The target is the 2'-5' RNA ligase from Streptomycetaceae.

Target sequence: MRTIELTCDPAFDRAVRTVWRTLADGGVDSLADNPHPAHRPHLTLAVCGDLGPERLAEAEELLAGALPLEVRLSGLLSFSARSRRRVLAWGVVPGPALIDLHRELWRLLAAEPDPNPLYLPGRWMPHLGLTRRVEPDGLTLAHRLLGRHPDLTGVFDGARSFDSNTQSTRDFFI

Starting minibinder: GYTVKVKKYPEGDYILYIITIIDDDSDDETIIYFYDDKNDKPPELDSYFAVYNKEIREKIRKLLQ

Every structure and every gain or loss in binding described here was computed, and none was checked by experiment.

## Step 1: A50S

A50S, in a binder loop, was predicted to boost binding. The alanine had nestled against target L77, G91 and P126, whereas the more polar serine only grazed target P94 and I99, and the binder shifted its pose. Binder I32 now rested on target L77, while binder Y48 lay against target V93 and hydrogen-bonded to the backbone of target S74. The gain probably came from this new seating more than from the serine's own contacts. This design became the reference.

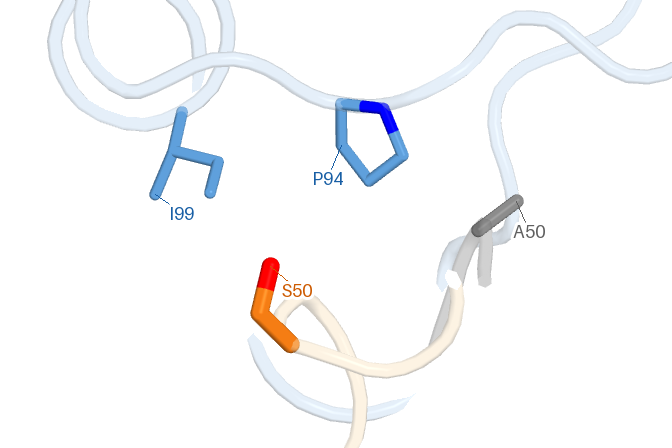
A50S near target P94 and I99, with the old binder overlaid on the new pose, the old side chain in gray, the new one in orange and target residues in blue. Each close-up shows one of several predicted models, with close polar atoms joined by dashes; a bond that most other predictions lack is treated as absent in the text.

## Step 2: S47F and Y48V

With S47F and Y48V in its helix, the binder was predicted to bind more weakly than the reference. Position 47 skimmed the target with either side chain. Y48, however, had supplied the hydrogen bond to target S74 and covered target V93 and M125, while the short valine made no lasting contact. The pose also moved. Losing the tyrosine is a plausible cause, though the two mutations were not separated.

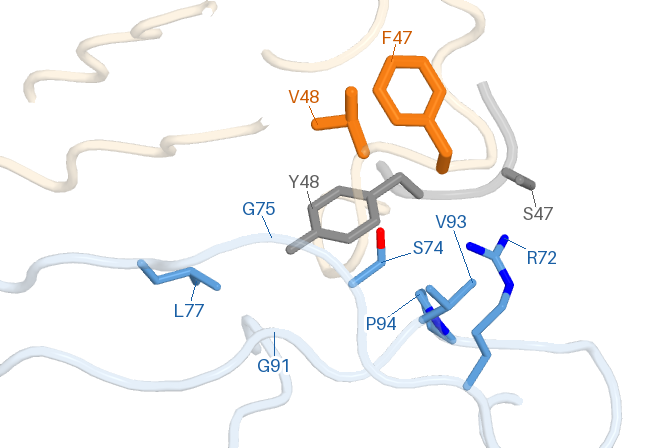
Y48V and S47F beside target S74, L77, V93 and P94.

## Step 3: D23N and S50Q

D23N, on the binder's second strand, and S50Q, in the loop, were together computed to be strongly unfavorable. Residue 23 lost its negative charge but only brushed target R123 in either form. The longer glutamine reached target I99, while binder Y48 lost its bond to target S74, and both Y48 and binder V51 left target M125. Extra bulk at 50 may have unsettled these neighbors, although the lost charge could also have mattered.

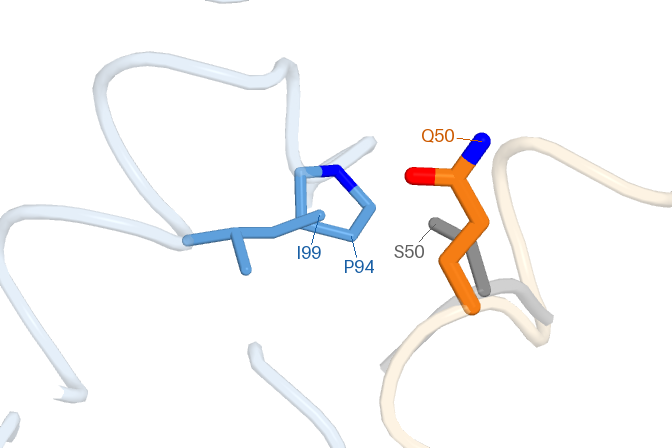
S50Q next to target P94 and I99.

## Step 4: Y52Q

The loop mutation Y52Q was inferior to the reference by the score. The tyrosine had lain against target R123 and M125, whose long side chains suit a flat aromatic ring. Glutamine settled against target P94 and I99 instead, and the pose shifted, pulling binder Y48 from target S74 and V93, and binder I32 from target L77. The ring seems to have offered packing that a flexible amide could not replace.

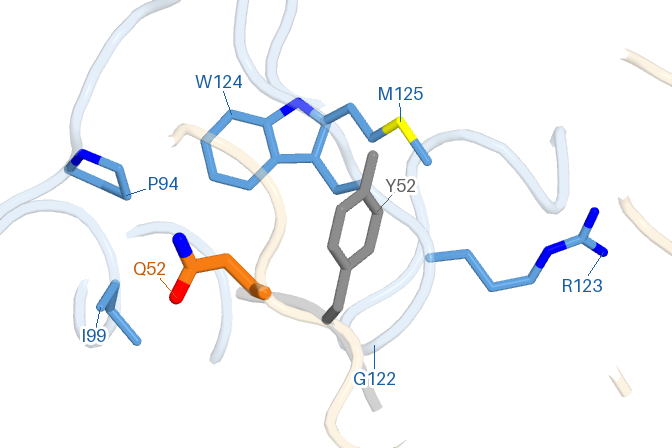
Y52Q among target P94, I99, R123 and M125.

## Step 5: E44W

Placing E44W in the binder's helix was predicted to diminish binding sharply. The glutamate had formed a salt bridge with target R72, and the uncharged tryptophan found no stable partner. Binder Y48 also traded its hydrogen bond to target S74 for contacts with target G91 and V92. This spot appears to reward a complementary charge over hydrophobic bulk.

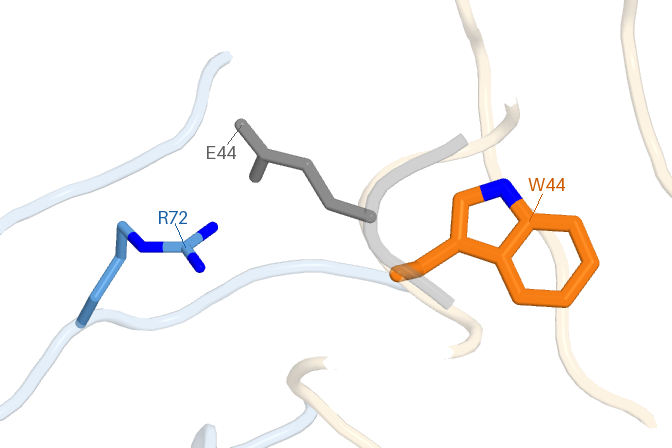
E44W near target R72.

## Step 6: Y35L and V51L

The design carrying Y35L on the third strand and V51L in the loop was predicted to bind far more weakly. At 35, leucine kept the tyrosine's contact with target R148 but not with target H149. Binder V51 had fitted among target P94, I99, W124, M125 and P126, with a backbone hydrogen bond to target G122. Leucine there lost W124, M125 and that bond. The longer side chain may have propped the loop away, but either mutation could have contributed.

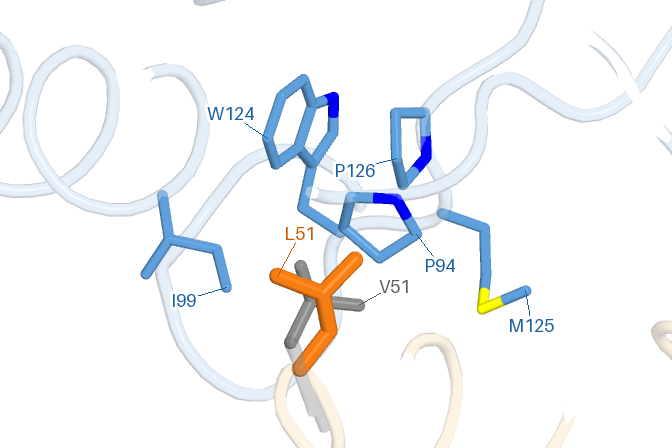
V51L among target P94, I99, W124, M125 and P126.

## Step 7: T30V and I31A

T30V and I31A, neighbors on the third strand, were computed to be unfavorable. Valine touched target F79 just as threonine had. Alanine preserved the backbone pairing with target S78 but was too short to lean on target R86 as isoleucine did. Nearby, binder E29 lost backbone hydrogen bonds to target S80 and R86, suggesting that the pair of mutations loosened this end of the strand.

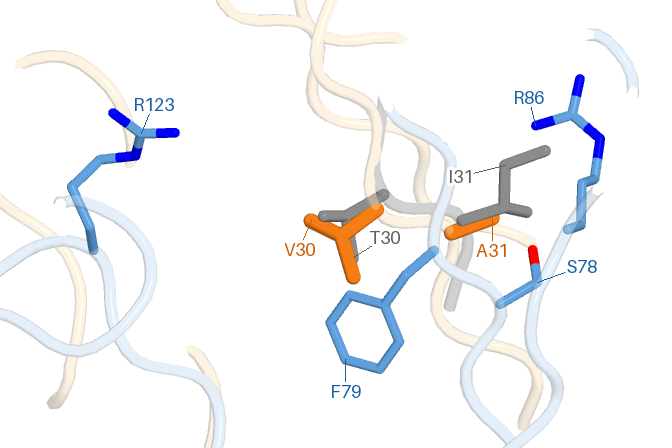
I31A and T30V alongside target S78, F79 and R86.

## Step 8: T30I and Y52Q

Combining T30I on the strand with Y52Q in the loop gave a design that was inferior by the score. Isoleucine kept target F79 and added target M125. Glutamine gave up the tyrosine's packing on target R123 and M125, hydrogen-bonding to the backbone of target G122 instead, and binder Y48 again lost target S74 and V93. Since Y52Q was also unfavorable alone, this says little about T30I beyond its failure to compensate.

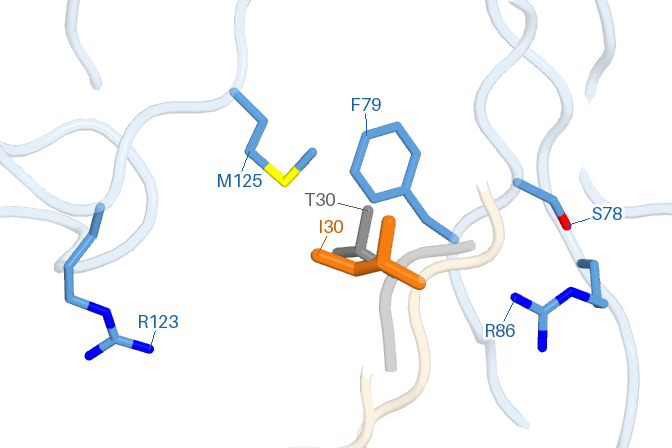
T30I near target F79 and M125.

## Step 9: I32V

I32V, on the third strand, left predicted binding essentially unchanged. Both branched hydrophobic residues sat against target L77, so the isoleucine's extra carbon apparently added little. The reference kept I32.

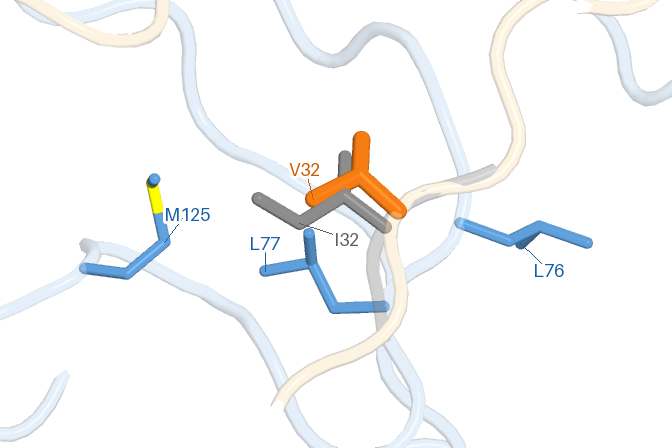
I32V beside target L76, L77 and M125.

## Step 10: Y2Q

On the binder's first strand, Y2Q was computed to be highly unfavorable. The tyrosine had rested against target R123, which glutamine scarcely reached. Binder V51 also lost contact with target W124 and P126. An aromatic ring can pair well with an arginine, and this one may have helped hold the binder against that whole target loop.

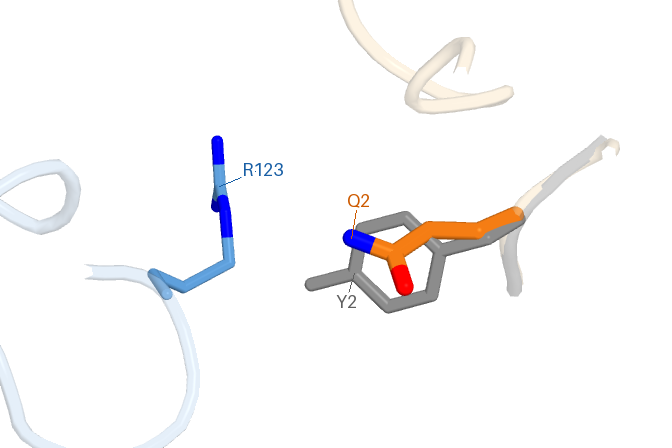
Y2Q next to target R123.

## Step 11: P43K

With P43K in its helix, the binder was predicted to bind more tightly. Neither proline nor lysine made a persistent contact with the target, so the contacts do not explain the gain. Removing proline's backbone constraint may have helped the helix, but that is conjecture. The mutation joined A50S in the reference.

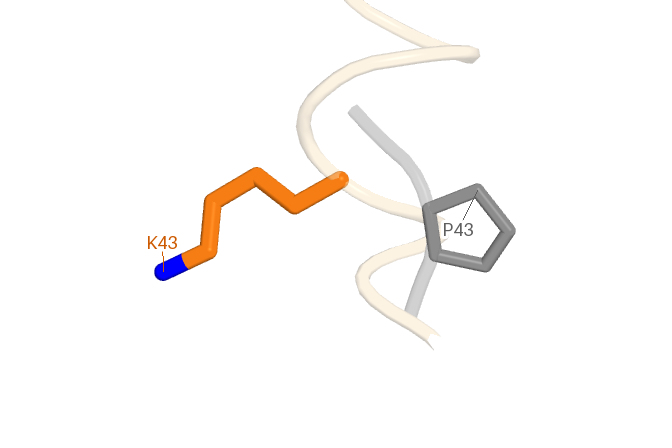
P43K with the old binder overlaid on the new pose, and no target residue near enough to show.

## Step 12: Y52Q

Y52Q, now made in the reference carrying K43, was predicted to diminish binding. The tyrosine's packing on target R123 and M125 gave way to glancing contacts with target P94, I99 and W124, and binder V51 slipped off target P126. Glutamine had sat differently in each attempt without ever replacing the ring's contacts, strengthening the case for tyrosine here.

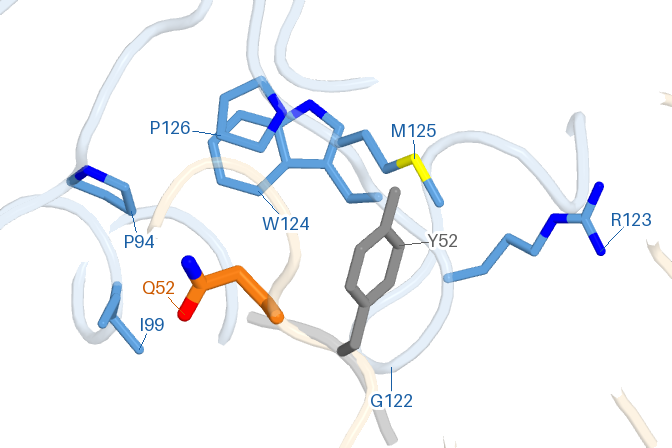
Y52Q amid target P94, I99, R123, W124 and M125.

## Step 13: P10D and D46E

P10D on the first strand and D46E in the helix were together superior by the score. Neither position held onto the target before or after. Elsewhere, binder Y35 gained target G75 while some contacts faded, including binder V51's with target W124. These changes offer no clear explanation, and neither mutation can be credited alone. Both were carried into the reference.

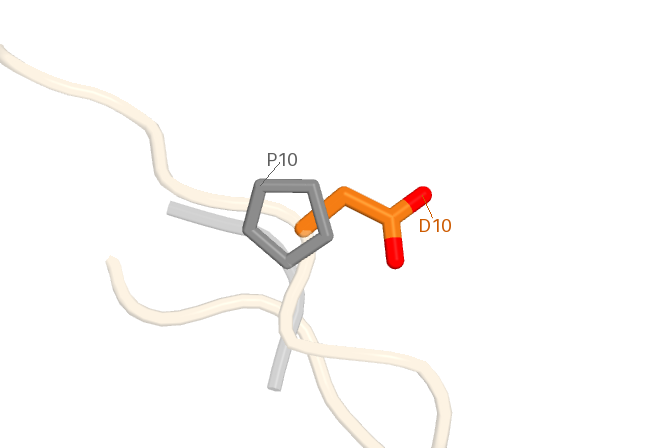
P10D, with no target residue close enough to be drawn.

## Step 14: D27G and S47F

The pairing of D27G on the third strand with S47F in the helix was computed to be unfavorable. The aspartate had just grazed target S80, and the serine target V93 and P94; neither replacement kept a stable contact. Such small losses hardly explain the result. Glycine may have made the strand too flexible, or phenylalanine may have been a poor fit.

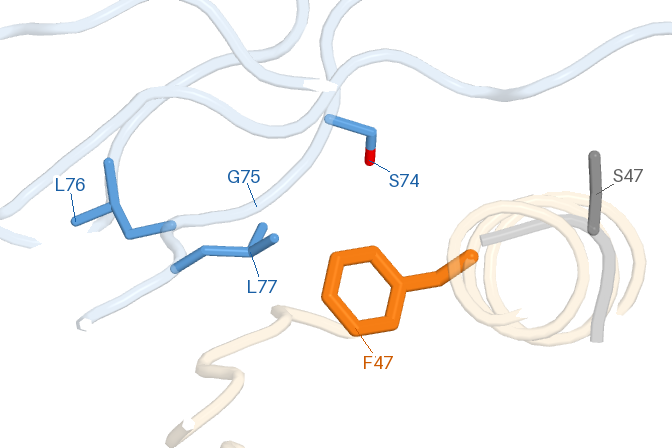
S47F near target S74, G75, L76 and L77, with the old binder overlaid on the new pose.

## Step 15: L16Y and S47F

L16Y on the second strand, together with S47F, was predicted to weaken binding. The tyrosine brushed target H143, where leucine had made no lasting contact, and this time phenylalanine did settle on target V93. Binder Y35, however, lost target G75. Added contact was evidently not enough. Every design containing S47F had fared worse, though always with a second mutation present.

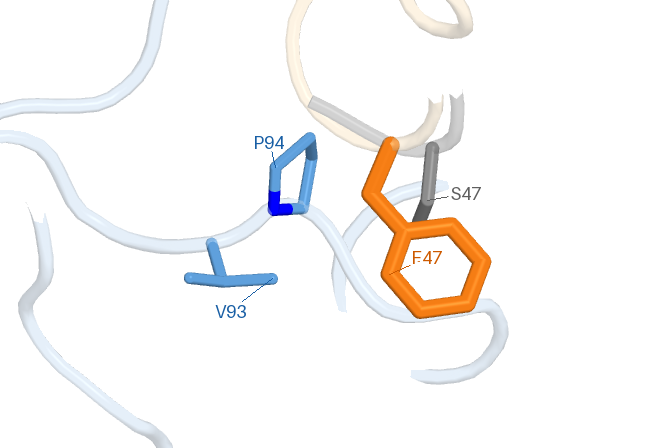
S47F beside target V93 and P94.

## Step 16: Y48F and V51A

With Y48F in the helix and V51A in the loop, the design was predicted to bind much more weakly. Phenylalanine stayed on target L77 but lost target V93 and, lacking a hydroxyl, the hydrogen bond to target S74. Alanine kept only target P94, giving up I99, M125, P126 and the backbone bond to G122. Both mutations stripped away central contacts, so their shares of the loss are unknown.

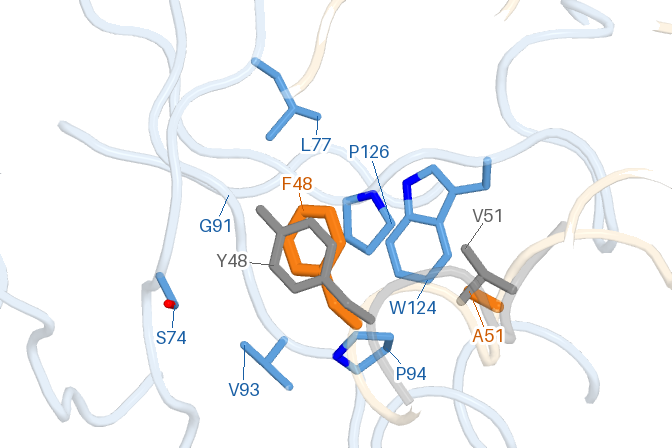
Y48F and V51A among target S74, L77, V93, P94 and P126.

## What this target wants

The best design came from step 13 and carried P10D, P43K, D46E and A50S. It was far superior to the start by the score, and its interface was predicted with confidence.

Final sequence: GYTVKVKKYDEGDYILYIITIIDDDSDDETIIYFYDDKNDKPKELESYFSVYNKEIREKIRKLLQ

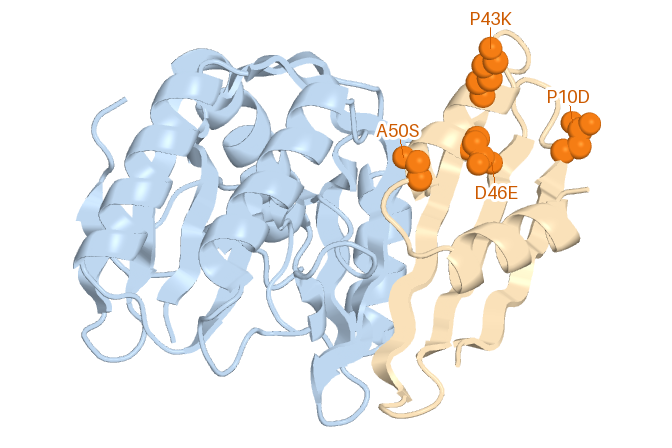
The final complex, with the target in pale blue, the binder in pale orange and side chains that differ from the start as orange spheres.

The predictions favor a binder strand that pairs with the target's strand, joining the backbones of binder E29, I31 and Y33 to target S80, S78 and L76. Along it, branched hydrophobic residues appear to suit position 31, against target R86, and position 32, against target L77, where isoleucine and valine served equally.

Beside this strand, the models favor tyrosine at binder 48, which combines packing with a hydrogen bond to target S74, and valine at 51, which fits among target P94, I99, M125 and P126. Serine was preferred to alanine at 50, apparently for the pose it allowed. The target's arginines call for aromatic or acidic partners: binder Y2, Y52 and D23 at R123, binder Y14, Y35 and D37 at R148, binder E29 at R86 and binder E44 at R72.

The clearest changes to avoid, each predicted to diminish binding on its own, are glutamine at binder 2 or 52 and tryptophan at 44. Paired mutations also argue, less directly, against resizing V51, replacing Y48, trimming I31 or adding bulk at 47 or 50. The predictions favor keeping these contacts intact while exploring positions off the interface, such as binder 10, 43 and 46.